# Recognition of a pantetheine-phosphate adenylyltransferase by a minibinder

The target was a pantetheine-phosphate adenylyltransferase from the Asgard group, or possibly one domain of it: MPWLEEVLLGGTFDHLHDGHRALLESAISFGKFVRVGVTTDAFARRMRKTDKYISLLQPLEERKASVRKFLESRGCTNYEILVINDRYGPALNSESTEGIVVTEETYPTAVEINKLRAIKGLDQLLILVIPFVYDEQGLIISSRRIRKQLYSQLKKDGKNDANKSLLTFNAF

The starting design was a minibinder of 63 residues: QFYELKYGEDGKYSVRIELLPYEDPNLTPEERERREKRREKYEKPIVEVYYELEEERRKRREQ

Computed backbone of the complex, before any changes:
């Protein structure tokens, strides 16, 4: 049963996986209204400068569509998807937001946001921390590992296909 | 101060909820009282939800 007026979360949501679904599910479960910040391609790439598989990052519009489809599949209609170009999004200034959903990895950012909010005289956000989700191999699920798997599959199939970007359009 | 909740089908999901995790050392007494009132506002529904979820789990084990 949701009891927070508005819950915020942010992310890249690249190759949507069960870790992302757990975050979104928490937002749906506790927020009457859900705001989802989806990072620009530029910001996502800037945060992943050494990522060997960055060419397989889904375009922003695909990542937004994946979030929308999941939220609607769960019956959530009270949401907004917005584009963010930093790690804070609207969290530093939003007066309507009551909670923020993070993982253990991004928890320090939520604490930093609350420090900055307090300096500005804004109420602190409740921090909802989701545990890591693991894949079938017992490793923390991640979009980077999904991109690596996709790259390996394209490499095995590549002798029969002339264009990697055509395969990207057909893989969804 | 934090709370852990398990929710969803068969307790599939969990969350840790932290109320006002940043402790500002420079609050005036008025600011501190306002902070405490806000903590109480959010704490009540969390505690209520916690007990509702615990009761649902107990009922499922009864048959």
């Amino acid at each position: 049963m949701p009891w927070l007026e508005e819950v915020l979360l942010g992310g890249t949501f690249d190759h949507l996986h069960d870790g992302h679904r757990a975050l979104l599910e928490s937002a749906i479960s506790f927020g009457k209204f859900v705001r989802v910040g989806v990072t620009t391609d530029a910001f996502a790439r800037r945060m992943r400068k050494t990522d060997k598989y960055i060419s397989l990052l889904q375009p922003l519009e695909e990542r937004k569509a994946s979030v929308r489809k999941f939220l609607e599949s769960r019956g959530c209609t009270n949401y907004e998807i917005l584009v963010i170009n930093d790690r804070y999004g609207p969290a530093l200034n939003s007066e309507s937001t009551e909670g923020i959903v993070v993982t253990e990895e991004t928890y320090p950012t939520a604490v930093e946001i609350n420090k900055l909010r307090a300096i500005k005289g804004l109420d602190q956000l409740l921090i909802l921390v989701i545990p890591f989700v693991y894949d079938e191999q017992g490793l923390i699920i991640s979009s980077r590992r999904i991109r690596k798997q996709l790259y390996s599959q394209l490499k095995k199939d590549g002798k029969n296909d002339a264009n990697k970007s055509l395969l990207t359009f057909n893989a969804f | 101060q934090f709370y852990e909740l398990k929710y969803g089908e068969d307790g599939k999901y969990s969350v840790r909820i932290e109320l006002l995790p940043y402790e500002d050392p420079n609050l005036t007494p008025e600011e501190r009282e306002r902070r405490e009132k806000r903590r109480e506002k959010y704490e009540k529904p969390i505690v209520e939800v916690y007990y509702e979820l615990e009761e649902e789990r107990r009922k499922r084990r009864e048959q």

The site centred on the target strand running from Leu126 to Ile130. In the starting model, the binder's second strand paired with it, binder Arg16 and Glu18 forming backbone hydrogen bonds with target Val129 and Ile127. The binder's first strand lay against the target helix bearing Ser26, Ser29 and Phe30. A binder loop reached target Lys115, Ala118 and Gln124, and the binder's helix met target Trp3, Glu98 and Asp123.

All structures and outcomes described here were computed, and none was measured in an assay. Each variant was made from the current lead, the best design up to that point, and compared with it. Mutations always refer to the binder.

## The strands and loop facing the target's helices

The first variant carried Val15→Met, at a strand position where valine sat against target Phe30, Leu128 and Ile130. It was predicted to be a weaker binder than the starting design. Methionine kept target Phe30 and Leu128 but exchanged Ile130 for Ser26, and contacts gained by binder Ile17 and Val49 did not compensate. A compact, β-branched side chain probably suited this hydrophobic patch better than a long, flexible one.

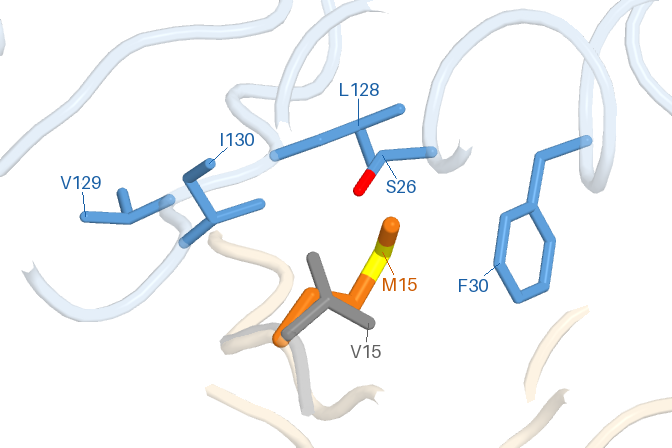
Val15→Met, with the old side chain in gray, the new one in orange, and target Ser26, Phe30, Leu128, Val129 and Ile130 in blue. Here and below, any dashes link polar atoms that lie close in one sampled model; the text counts only contacts that most of the models share.

Tyr7→Leu replaced a ring that lay across target Ser26, Ser29 and Phe30. With this mutation, contact with the target was expected to weaken. Leucine reached only the phenylalanine, which suggested that a smaller aliphatic group could not cover the helix surface as tyrosine did.

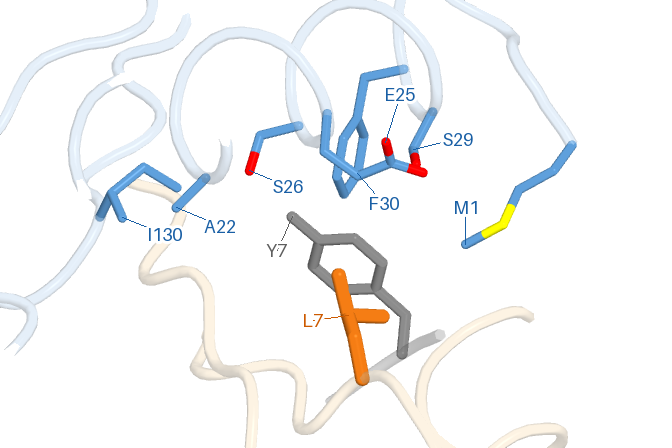
Tyr7→Leu, with target residues including Ser26, Ser29 and Phe30.

Tyr22→Val + Ile46→Glu altered separate regions. In the binder's loop, Tyr22 had rested on target Lys115 and Ala118 and made a backbone hydrogen bond to Gln124; in its helix, Ile46 had touched target Trp3. Relative to the current lead, the pair weakened the predicted association. The valine only grazed target Ala118 and Gln124, the glutamate found no lasting partner, and the binder shifted, its first strand losing target Phe30. Either loss of nonpolar surface could have been responsible.

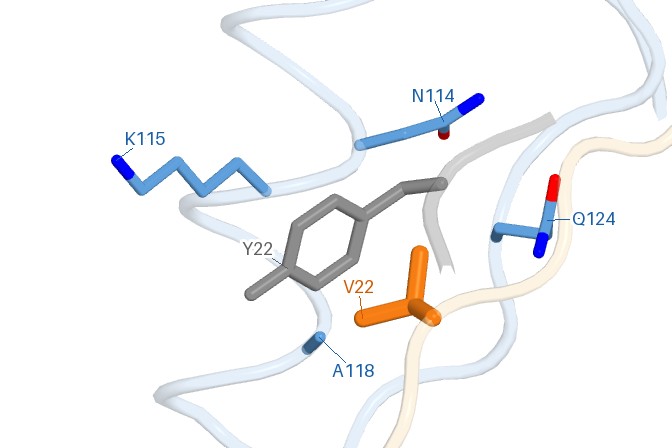
Tyr22→Val, with target Asn114, Lys115, Ala118 and Gln124.

Tyr13→Trp enlarged a ring that leaned on target Glu25. The modelled hold on the target was neither tighter nor looser. Tryptophan retained that contact and added target Ala22, apparently to little effect, and the starting design remained the lead.

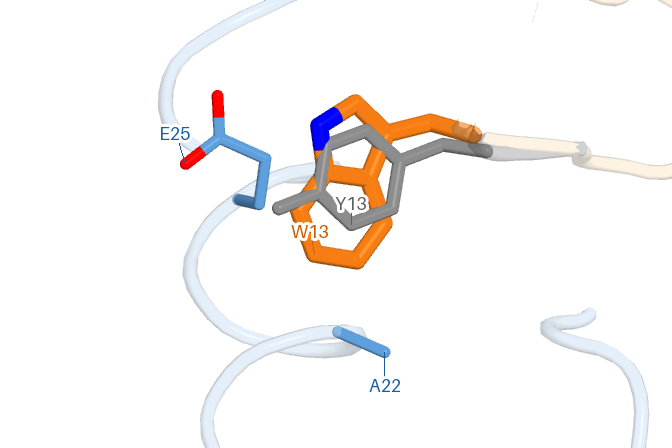
Tyr13→Trp, with target Ala22 and Glu25.

## The helix at target Trp3, the loop and the paired strand

Pro45→Lys changed a residue of the binder's helix that touched target Trp3. This variant was predicted to be a stronger binder, and it became the current lead. Lysine still lay against the tryptophan, binder Val49 joined it there, and binder Arg34 formed a salt bridge with target Asp123. Proline lacks the amide hydrogen needed for regular helical bonding, so its replacement may have let the helix settle, while lysine's slender chain suited the neighbouring indole ring.

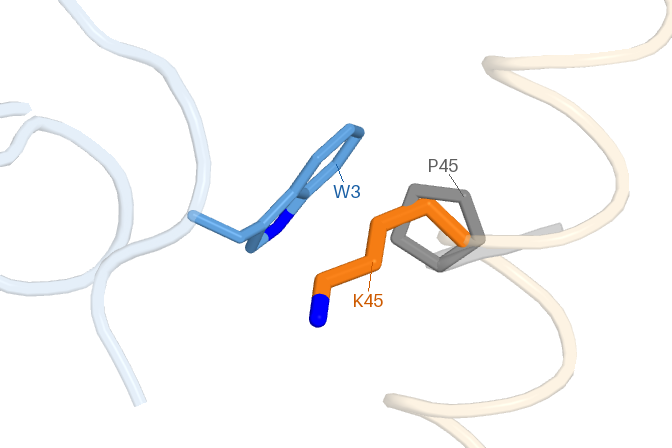
Pro45→Lys, with target Trp3.

Glu23→Asp shortened a loop residue that had no stable contact with the target. Binding was expected to persist essentially unchanged. Aspartate preserved the charge and likewise stayed out of the interface; it was not carried forward.

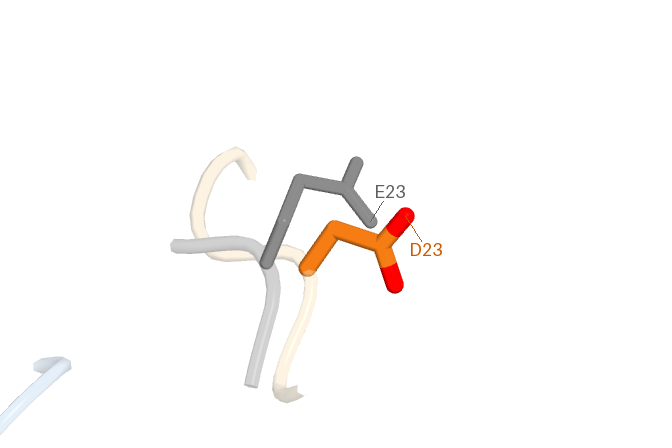
Glu23→Asp, with no target residue near enough to be drawn.

Glu18→Asp made the same substitution within the interface, where glutamate touched and hydrogen-bonded to target Tyr107 and paired with the backbone of Ile127. It did not appreciably alter the computed association, and the lead kept glutamate. Aspartate reproduced all of these interactions, which probably explained why the shorter chain was tolerated.

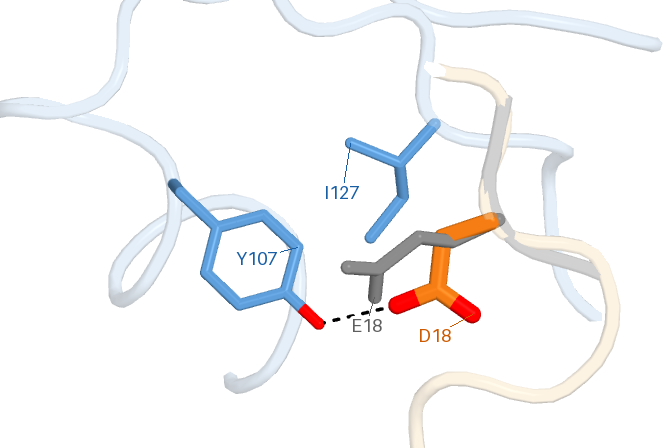
Glu18→Asp, with target Tyr107 and Ile127.

Tyr13→Ser + Lys45→Phe replaced the ring beside target Glu25 and the lysine on target Trp3. The predicted hold was looser. Serine lost touch with the target, whereas phenylalanine spread over target Pro2, Trp3, Leu4, Phe30 and Leu126. The binder moved, separating its Leu5 from target Phe30 and its Tyr7 from target Ser26. The new ring may have gained local contacts at the expense of the overall fit, although the serine could also have contributed.

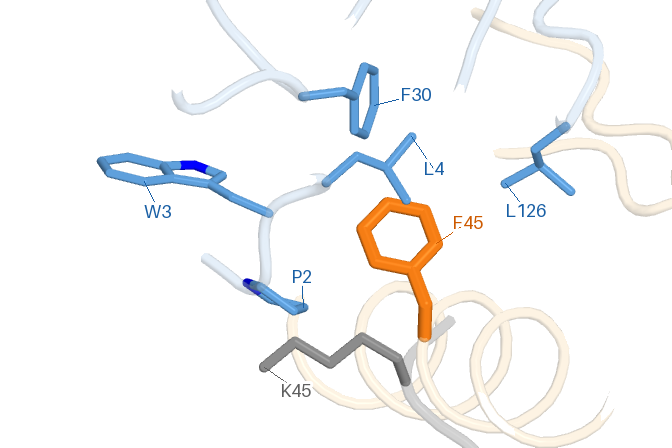
Lys45→Phe, with target Pro2, Trp3, Leu4, Phe30 and Leu126.

## The salt bridges and the first strand

Arg16→His + Tyr42→Val involved both the paired strand and the helix. The arginine had formed a salt bridge with target Glu104 and lain against Val129; the tyrosine had nestled among target Trp3, Leu4, Glu98 and Leu126, hydrogen-bonding to the glutamate. Together the mutations weakened the modelled association. Histidine retained only the backbone bond to target Val129, and valine only the contact with target Leu126. Each had given up an acidic partner along with some packing, so either could have been costly.

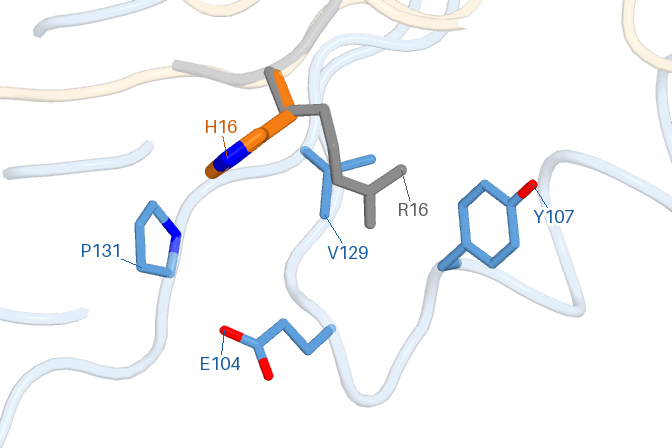
Arg16→His, with target Glu104, Tyr107, Val129 and Pro131.

In Leu5→Tyr + Arg38→Asn, the original leucine had touched target Phe30, and the arginine had made a salt bridge with target Asp123 and a hydrogen bond to the backbone of Gln124. This variant was predicted to be a far weaker binder. Tyrosine made no lasting contact, and asparagine kept both neighbours but could not supply the charge pair. Target Glu98 also lost its hydrogen bond from binder Tyr42 and paired with binder Lys45. The large decline may have reflected combined nonpolar and electrostatic losses, whose shares could not be separated.

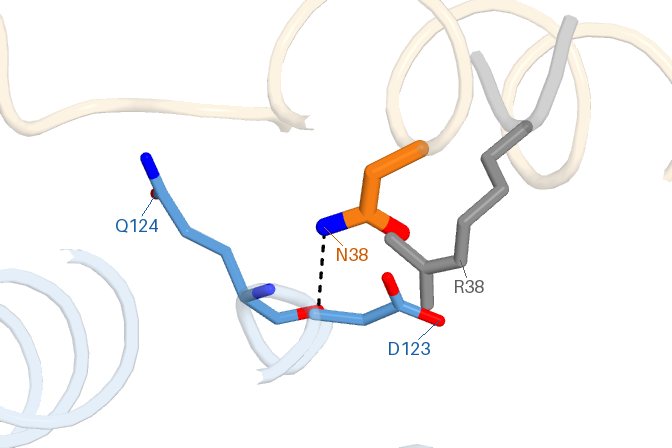
Arg38→Asn, with target Asp123 and Gln124.

Tyr7→Gly + Leu20→Thr changed the ring over target Ser26, Ser29 and Phe30 and a loop residue against target Gln124. Contact with the target was expected to weaken as a result. Glycine had no steady partner, threonine scarcely reached the glutamine, and binder Tyr13 came away from target Glu25. The outcome agreed with a preference for tyrosine at binder position 7, and glycine also tends to destabilize strands, but a cost from the threonine was not excluded.

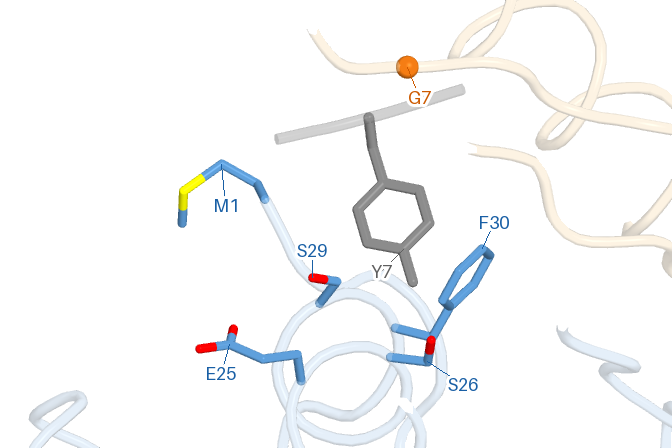
Tyr7→Gly, with target Met1, Glu25, Ser26, Ser29 and Phe30.

## The loop beside target Gln124

Pro21→Leu replaced a loop proline that rested on target Ile127. The computed hold was about as tight as before, and the lead was unchanged. Leucine left that contact and only brushed target Gln124, suggesting that the proline's packing was dispensable.

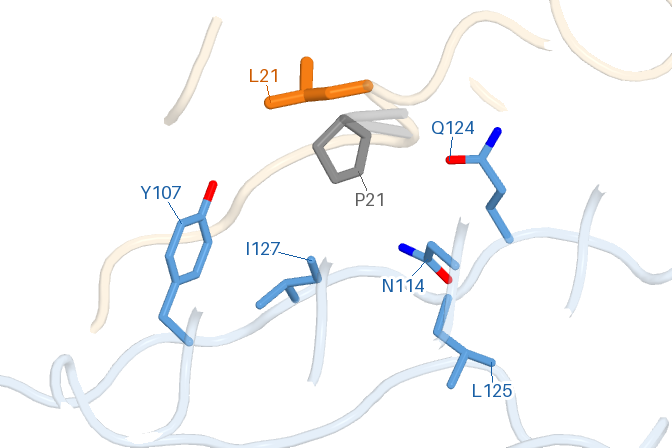
Pro21→Leu, with target Tyr107, Asn114, Gln124, Leu125 and Ile127.

Leu20→Asp + Glu31→Gln altered the leucine beside target Gln124 and a helix residue with no regular target partner. The variant was predicted to be a stronger binder, and both mutations joined Lys45 in the current lead. Aspartate touched target Gln124 as leucine had, and binder Gln31 remained out of contact, so the contacts did not explain the gain. Relocating a negative charge might have helped the loop or helix, but neither mutation was tested alone.

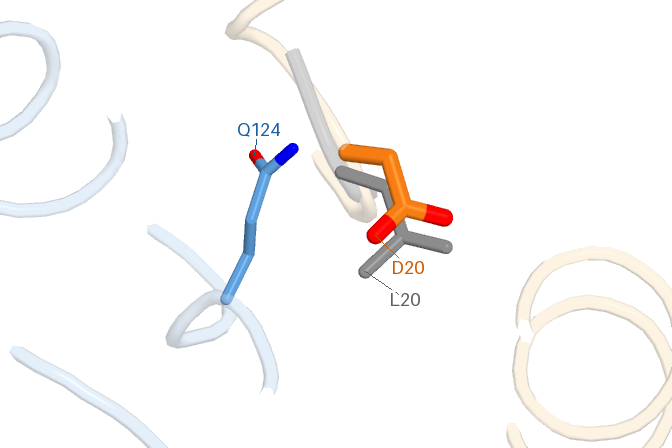
Leu20→Asp, with target Gln124.

## The target's amino terminus and Tyr107

Val49→Leu + Arg60→Lys changed a helix residue that touched target Trp3 and another that lay outside the interface. Binding was expected to stay about the same, and the pair was not kept. Leucine extended to target Met1 and Phe30 as well as Trp3, the lysine remained unengaged, and binder Tyr7 traded target Ser26 for Met1. Wider nonpolar contact here brought no evident net benefit.

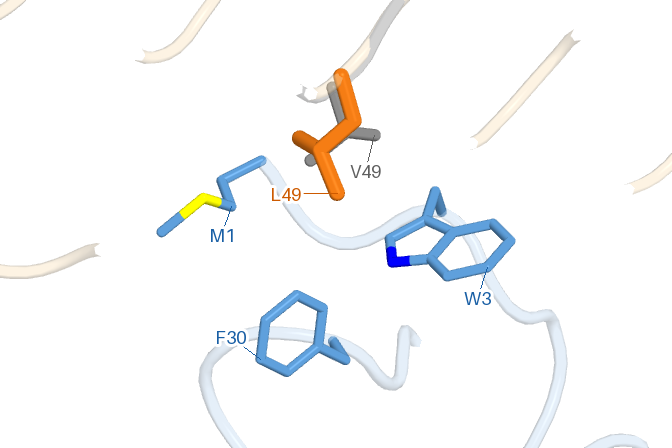
Val49→Leu, with target Met1, Trp3 and Phe30.

Glu18→Asn + Tyr42→Ile replaced the glutamate on target Tyr107 and the ring among target Trp3, Leu4, Glu98 and Leu126. Relative to the current lead, this weakened the predicted association. Asparagine preserved the hydrogen bonds to target Tyr107 and Ile127 but no longer packed against the tyrosine. Isoleucine kept target Trp3 and Leu126 while losing Leu4 and Glu98. Both variants lacking binder Tyr42 had thus fared worse, which pointed to a role for its ring and hydroxyl, although each carried a second mutation.

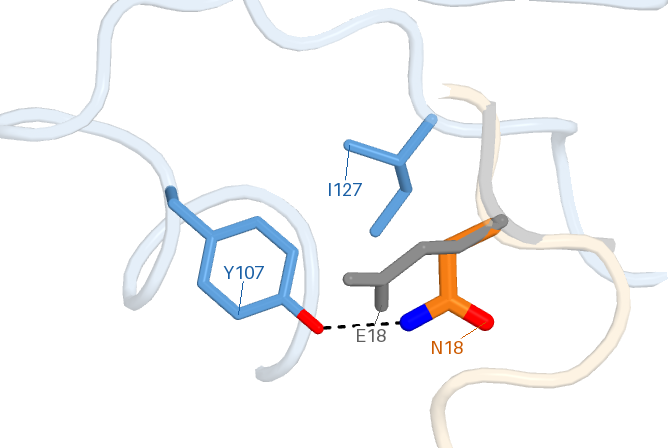
Glu18→Asn, with target Tyr107 and Ile127.

Tyr13→Glu + Val49→Leu changed the residues touching target Glu25 and Trp3, respectively. The modelled hold was neither tighter nor looser, and the lead stood. The new glutamate made no stable contact, leucine reached target Met1 and Trp3, and binder Lys41 formed a salt bridge with target Glu98. Meanwhile binder Leu5 left target Phe30, and binder Tyr7 left target Ser26 and Ser29. Gains may have offset losses, or those first-strand contacts may have mattered less than earlier variants implied.

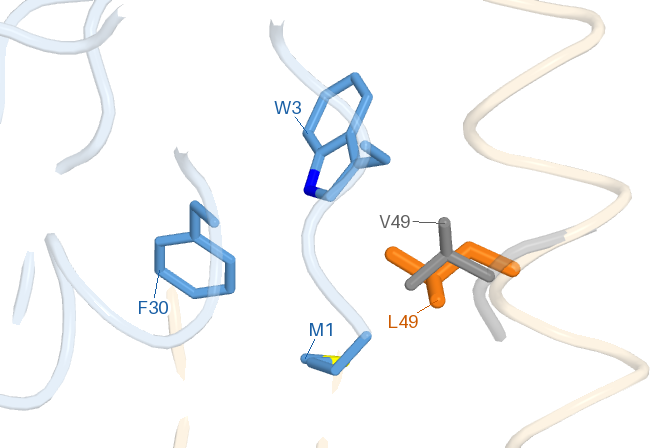
Val49→Leu in the variant that also carried Tyr13→Glu, with target Met1, Trp3 and Phe30.

## The binder's amino terminus and the ends of the paired strand

Gln1→Met altered the binder's first residue, which had no persistent contact with the target. The computed association was essentially unaltered, and the mutation was not retained. Methionine also remained free, apparently with no target surface to bury itself against.

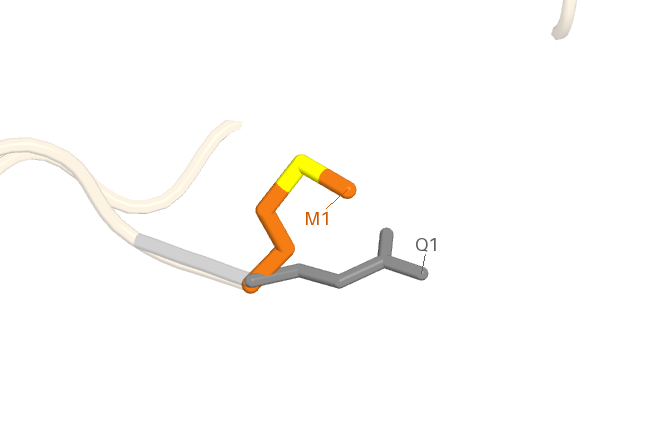
Gln1→Met, with no target residue close enough to appear.

Tyr13→Asn + Leu19→Tyr replaced the ring beside target Glu25 and a leucine against target Leu126. With both applied, contact with the target was expected to weaken. Asparagine disengaged, the new tyrosine still touched target Leu126, and binder Tyr22 lost its contact with target Asn114. Because losing the ring at binder position 13 had been tolerated in another pairing, the bulkier residue at 19 was a plausible cause, perhaps by displacing the loop, but it was not tested alone.

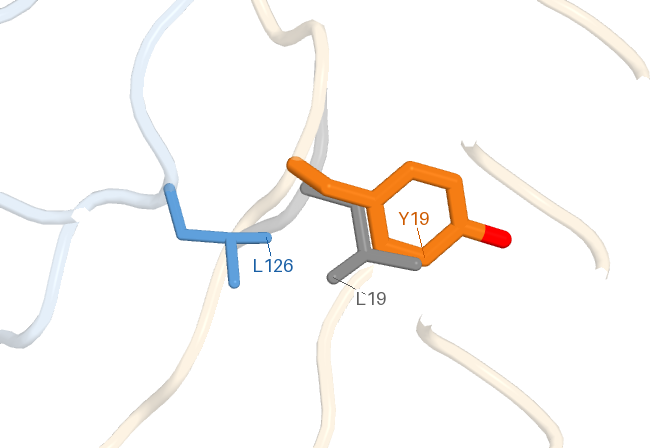
Leu19→Tyr, with target Leu126.

## The interface as a whole

The best design carried Leu20→Asp + Glu31→Gln + Pro45→Lys. Its interface was modelled with confidence, and it was predicted to bind far better than the starting design.

Its sequence was: QFYELKYGEDGKYSVRIELDPYEDPNLTPEQRERREKRREKYEKKIVEVYYELEEERRKRREQ

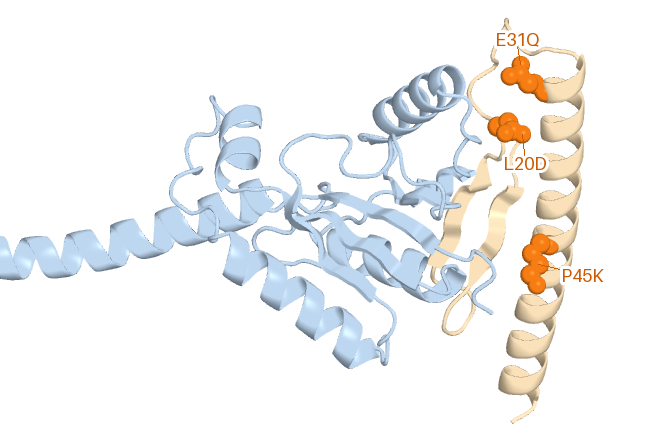
The final complex, with the target in pale blue, the binder in pale orange, and the side chains that differ from the start as orange spheres.

The predictions favored a binder that paired its backbone with target Ile127 and Val129 and supported that pairing with fitted side chains. On the binder's strands, these were a compact valine at 15 against target Phe30 and Leu128, a tyrosine at 7 across the adjacent target helix, and either glutamate or aspartate at 18 for target Tyr107. In the binder's helix, lysine was preferred to proline at 45, beside target Trp3.

Evidence from paired mutations, and therefore less certain, favored binder arginines at 16 and 38 opposite target Glu104 and Asp123, a tyrosine at 42 reaching target Glu98, and a tyrosine at 22 against target Lys115 and Ala118. It also supported keeping aliphatic residues at binder positions 5, 19 and 46, and adopting Asp20 together with Gln31.

The predictions disfavored methionine at binder position 15, along with variants that trimmed the tyrosines at 7, 22 or 42, removed the arginines at 16 or 38, or placed aromatic rings at 5, 19 or 45. Substitutions at binder positions 1, 21 and 23 made little difference, as did extra bulk at 13 or 49. Touching more of the target was not in itself enough: the predicted gains came from variants that left the strand pairing, tyrosine contacts and salt bridges in place.